Tuning a minibinder against ribosomal protein uS8

A leucine flanked by two glycines sat in a loop of the target, small ribosomal subunit protein uS8, offering a nonpolar surface within a site that also held charged side chains. A helical minibinder of 69 residues was modelled against this site. All structures and binding outcomes described here were computational predictions, not measurements.

Target sequence: MSLSDPLGDMLTRIRNAQRARHAACVAPASKLRANVLEALRREGYIRGYAQEDLRKGVAQLRIELKYLDGEPVIKEIHRVSKPGRRVYSKIKELPRVYAGLGVSILSTPRGVLSDAEARAANVGGEVLCRVF

Starting binder: MSKRILLLYYRFSARRPDFSLDDFAELVVNNPEELKKFLQERMEPDIAEKFFEEIQKEMKKYLEEKRKQ

In silico complex, binder last:
Amino acid sequence: MSLSDPLGDMLTRIRNAQRARHAACVAPASKLRANVLEALRREGYIRGYAQEDLRKGVAQLRIELKYLDGEPVIKEIHRVSKPGRRVYSKIKELPRVYAGLGVSILSTPRGVLSDAEARAANVGGEVLCRVF
Amino acid sequence: MSKRILLLYYRFSARRPDFSLDDFAELVVNNPEELKKFLQERMEPDIAEKFFEEIQKEMKKYLEEKRKQ
């Protein structure tokens, strides 16, 4: 069965793994999913990630989750733009997440960026997810 | 110490290898301009200033408690 929203699936795996207090989780690899993980790493929400080749042409991303005193660093993570209902935003129209204590992650012409990075580069794009 | 401050430390330190909470506390107390810039880039000025004051208060307390050990 193919996934209708592969990025959304990865975010759900992260959410479930953090609720279960697992040290890591895995998701199928893709450029978009890896780029979102890199933005999460840059913003301090995960410890890191790595691509693991399972066999020729099949790869996964191993995601190292981050905790503070046993509590997940990611409190909430939500898919915003979805296949079938895309959401785009200019920087002027992009609201801050919890007054700046959280982030949005966007796909832009300059790459997959957090909202702070997108504002600094003055580019808008597709709002992929929101994280707190 | 507030979870909000510790989560901010994790976000601030994400691009800084080997940057401990002790390092963060020393930076906040002794050379805070980079933290002020980080907050101002992400928050409205009045919110950034209030949060900075809260962070600095807690980091001074953290360092004071650590010296007693």

The binder's first helix laid L6, L7 and Y10 against target L68, while binder R4, M43 and F51 gathered around the loop leucine, target L101. Binder R11 and R42 both formed salt bridges with target E43. Each candidate changed the baseline, meaning the best binder so far.

R4V/R11L/R15D/F51K weakened predicted binding. Binder R11 had paired with target E43 and hydrogen-bonded to the backbone of target L101, neither of which a leucine side chain could do. The candidate could not be placed reliably on the target, so the harm could not be traced to any one change.

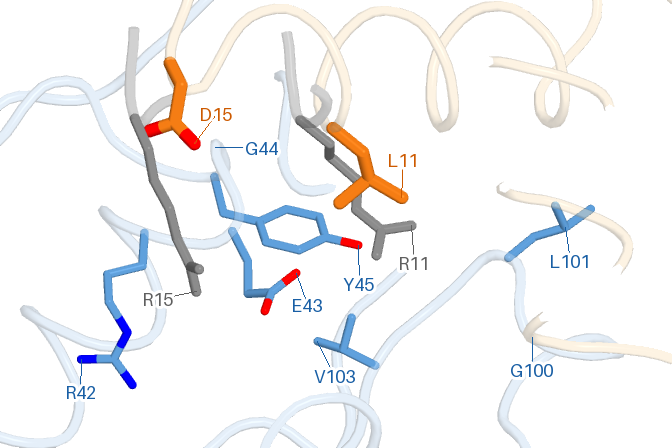
R11L and R15D near target R42, E43, Y45 and L101, with old side chains gray, new ones orange and target residues blue. Only one of the repeated predictions is pictured each time, with dashes for its possible hydrogen bonds; only those that persist from model to model count as bonds in the text.

R42E also came out behind in the prediction. Binder R42 had paired with target E43 and rested against target A116. No dependable model of the new complex emerged, but glutamate probably turned the attraction to target E43 into repulsion.

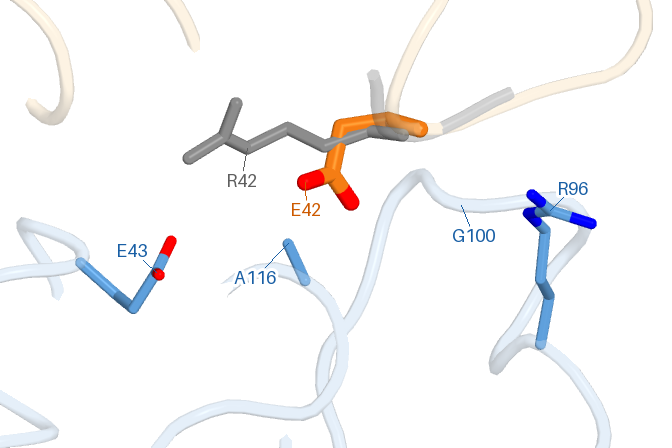
R42E laid onto the earlier pose, beside target E43, R96 and A116.

With F51Y, predicted affinity increased, giving a new baseline. Both rings lay against target L101, so tyrosine preserved the nonpolar contact while adding a hydroxyl. Binder K3 gained contact with target L68 and binder M43 lost target L101, shifts that did not clearly explain the gain.

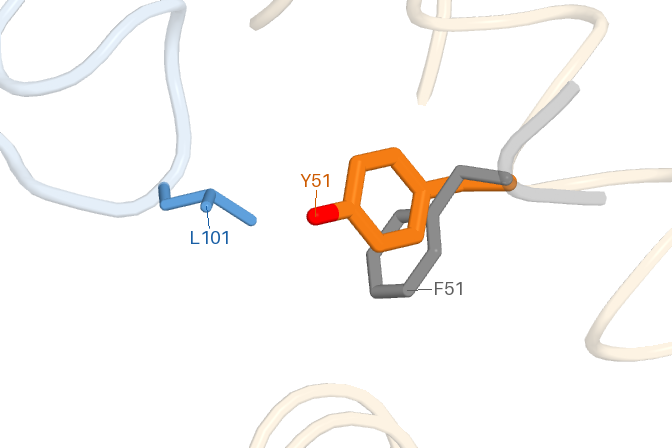
F51Y beside target L101.

Y10A improved predicted binding and was kept. The tyrosine had leaned on target K66, L68 and V73; alanine retained the latter two and hydrogen-bonded to K66 through its backbone. A smaller side chain may have let the helix settle differently. Binder R11 gained a hydrogen bond to target Y45 and binder L8 and M43 reached target L101, while binder K3, L6 and L7 left target L68.

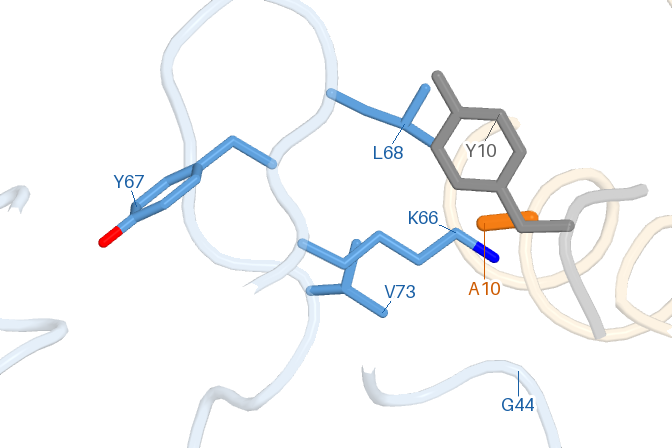
Y10A among target K66, L68 and V73.

F38W came out ahead in the prediction and joined the baseline. Neither ring, in the binder's third helix, made lasting contact with the target, so the benefit was presumably indirect. Binder L6 regained target L68 as binder A10 lost it, and binder R11 met target G44.

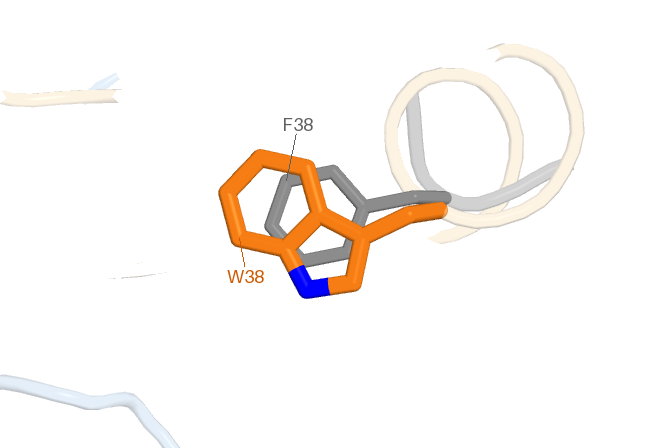
F38W, with no target residue near enough to draw.

For R4E/R15N/E41A/I47D, predicted binding was stronger, and all four changes were carried forward. Binder R15 by then had no steady partner, whereas N15 hydrogen-bonded to target R41. Binder E4 still touched target L101, binder positions 41 and 47 stayed peripheral, and binder L7 reached target F132. Shedding positive charge may have suited a site rich in basic residues, but no single change could be credited.

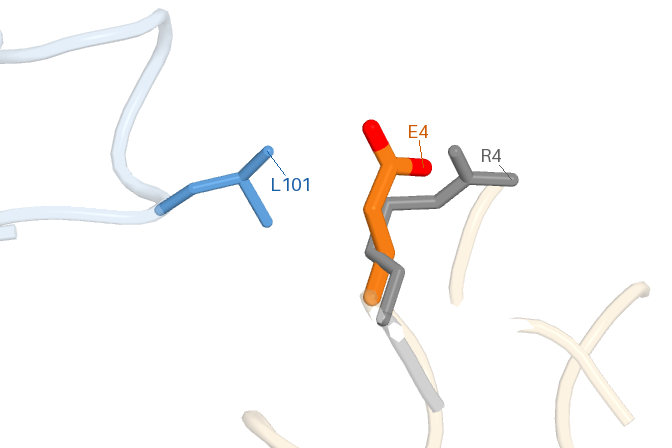
R4E beside target L101.

A10Y sharply decreased predicted affinity. The restored tyrosine touched target K66 and L68, but gave up alanine's backbone hydrogen bond to K66 and its contact with target V73. Tested alone in both directions, this position appeared to favor a small residue that let the main chain approach the target.

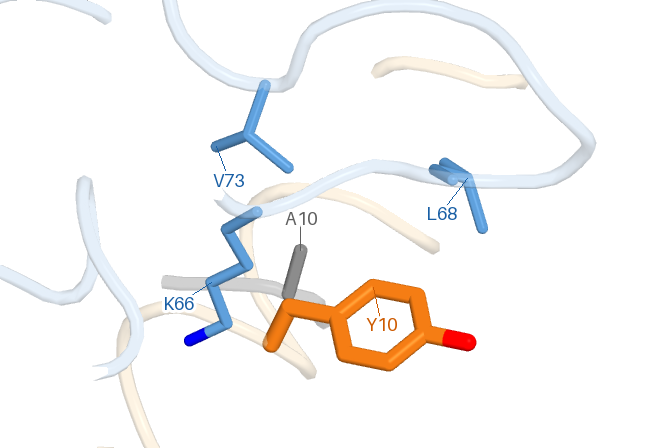
A10Y among target K66, L68 and V73.

M43A left predicted binding about the same and was not adopted. Methionine in this binder loop had rested on target G100, which alanine only grazed. Other contacts were lost too, but new ones, including a salt bridge from binder K3 to target E71, may have compensated.

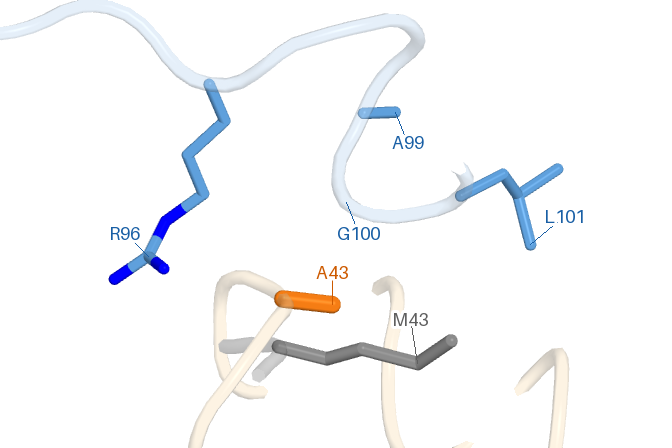
M43A near target R96, A99, G100 and L101.

Predicted binding was far weaker with A10D/S13D/R42D, and no trustworthy arrangement was found. Aspartate replaced both the binder alanine against target V73 and the binder arginine paired with target E43, while binder S13 had only skimmed target K66. Charge on a nonpolar patch and repulsion between acids were both plausible causes.

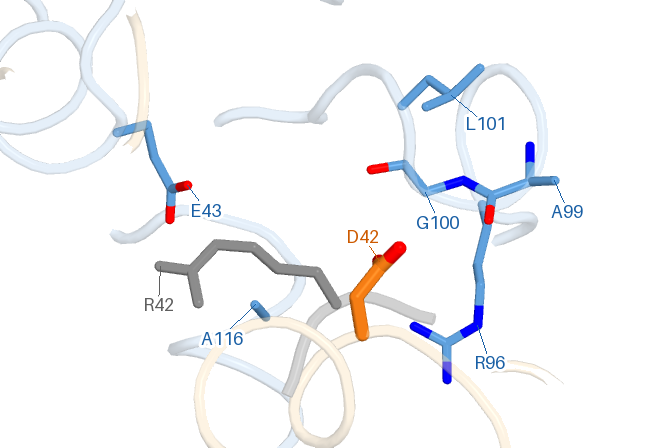
R42D laid onto the earlier pose, near target E43, R96 and A116.

E44K made little difference to predicted affinity, and the baseline stood. Binder E44 had formed a salt bridge with target R96, which lysine hardly reached. This loop salt bridge thus seemed dispensable, as charge pairs exposed to water often are.

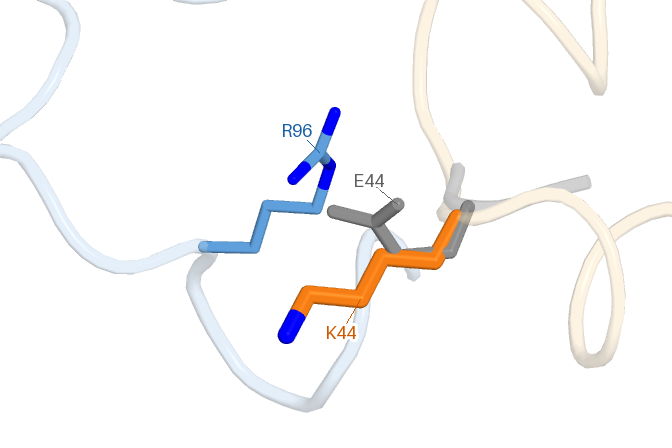
E44K beside target R96.

E44V/D47G/Y51E reduced predicted binding. Valine kept contact with target R96 without the salt bridge, glycine lost a faint contact with target A99, and glutamate scarcely met target L101, where tyrosine had packed. Since that salt bridge had seemed expendable, the lost ring or a glycine loosening the fourth helix was the likelier cause.

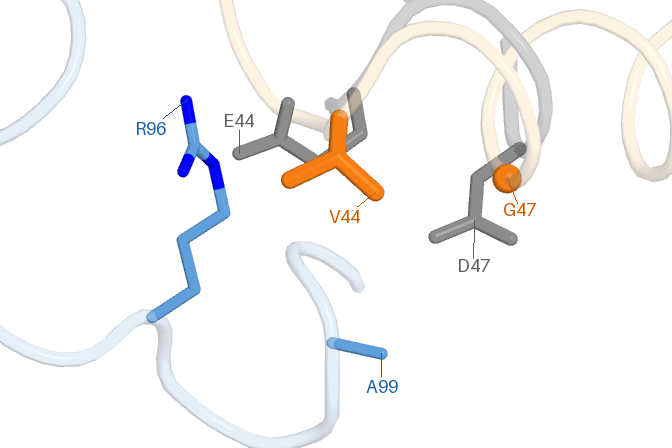
E44V and D47G near target R96 and A99.

L6E/A10V/A14L/R42I fell far behind in the prediction. Binder E6 traded target L68 for a salt bridge with target K75, and binder L14 lay against target G44, Y45 and V73, taking over position 10's backbone bond to target K66. However, both salt bridges to target E43 disappeared, from binder positions 11 and 42, a loss that may have outweighed the new contacts.

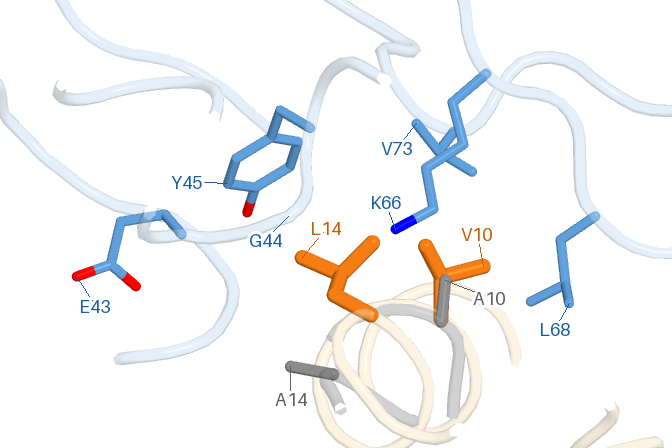
A14L and A10V near target Y45, K66, L68 and V73, with the old binder laid onto the new pose.

With L7V/Y9H/M43V/Y51E, predicted affinity decreased steeply. Histidine kept the contact with target L68, but the shorter binder V7 lost target V73 and F132, binder V43 lost target G100, and binder E51 left target L101. The combined thinning of nonpolar contact probably explained the drop.

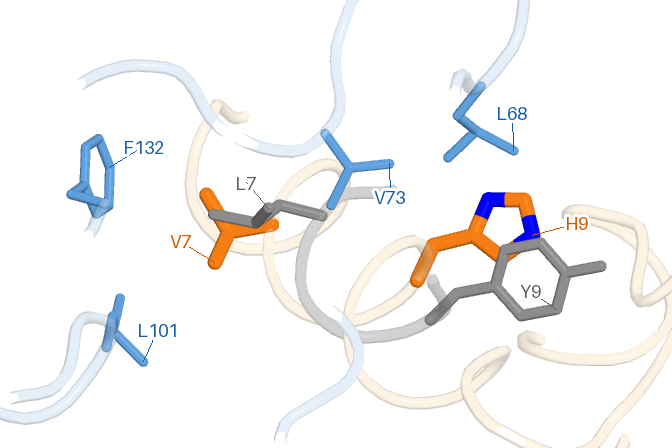
L7V and Y9H near target L68, V73, L101 and F132.

L8I/R16Y/E44K strengthened predicted binding and became the baseline. Isoleucine met target L101 as leucine had, binder position 16 remained without a steady partner, and lysine gave up the salt bridge to target R96. Binder S13 gained a hydrogen bond to target K66 and binder M43 returned to target L101, while binder L7 lost target V73 and binder N15 its bond to target R41. E44K alone had been neutral, which hinted at a role for the other changes without separating them.

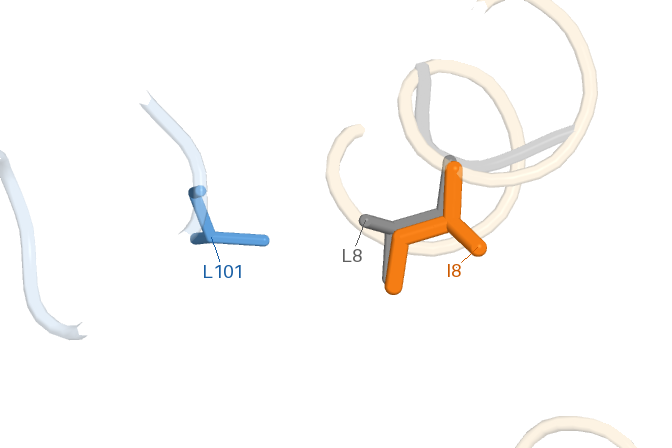
L8I beside target L101.

I8L/A14I/M43G/Y51R greatly reduced predicted binding, and the binder's placement became uncertain. Binder I8, M43 and Y51 had all touched target L101, so glycine and arginine may have broken up that nonpolar cluster. Isoleucine also added bulk where binder A14 had brushed target G44 and K66.

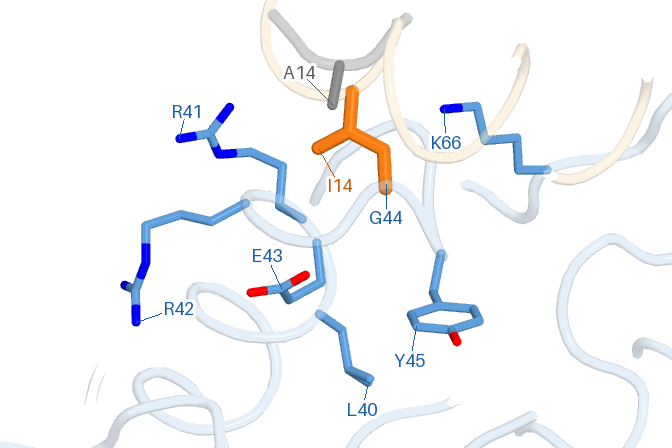
A14I laid onto the earlier pose, near target R41, R42, G44 and K66.

E4F/Y9Q/A41L/R42Y made predicted binding much weaker. Binder F4 lost target L101, binder Q9 stayed on target L68, and binder L41 remained marginal. Binder Y42 spread over target G100, V103 and A116, but offered target E43 a hydrogen bond in place of a salt bridge. Extra packing may have been a poor substitute for charge, although the other changes could have contributed.

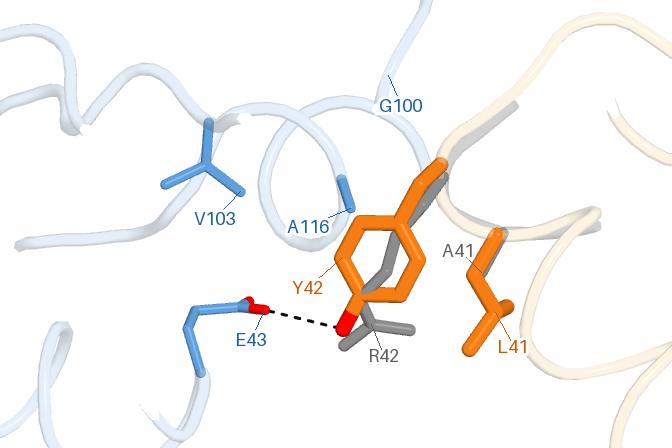
R42Y and A41L near target E43, G100, V103 and A116.

The best design overall carried R4E/L8I/Y10A/R15N/R16Y/F38W/E41A/E44K/I47D/F51Y, and its predicted binding was far stronger than that of the start, with a confidently modelled interface.

Final binder: MSKEILLIYARFSANYPDFSLDDFAELVVNNPEELKKWLQARMKPDDAEKYFEEIQKEMKKYLEEKRKQ

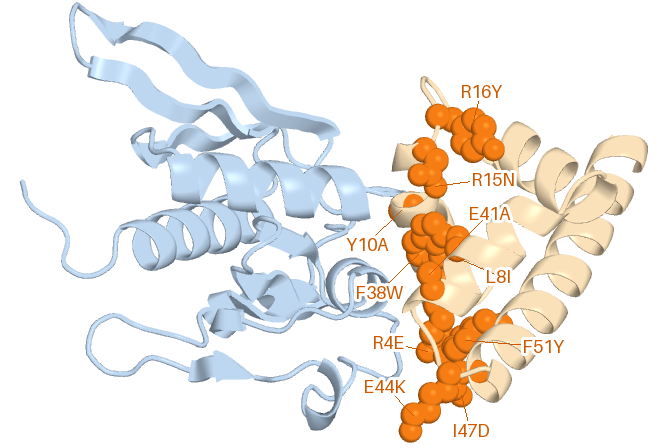
The final complex, with the target pale blue, the binder pale orange and side chains that differ from the start as orange spheres.

The predictions favored a binder that held target E43 with arginines at positions 11 and 42. Every candidate that replaced either fell behind, though only position 42 was tested alone. They also favored nonpolar cover for target L101, supplied by binder L7, I8, M43 and Y51, with tyrosine preferred to phenylalanine at 51. Alanine suited binder position 10, next to target K66 and V73, and tryptophan at binder position 38 helped without steady target contact.

Binder positions 43 and 44 each tolerated a single change. The choices to avoid, according to the predictions, were tyrosine at binder position 10, an acid at 42 and, on the evidence of grouped changes only, a charged residue at 51 or a larger side chain at 14.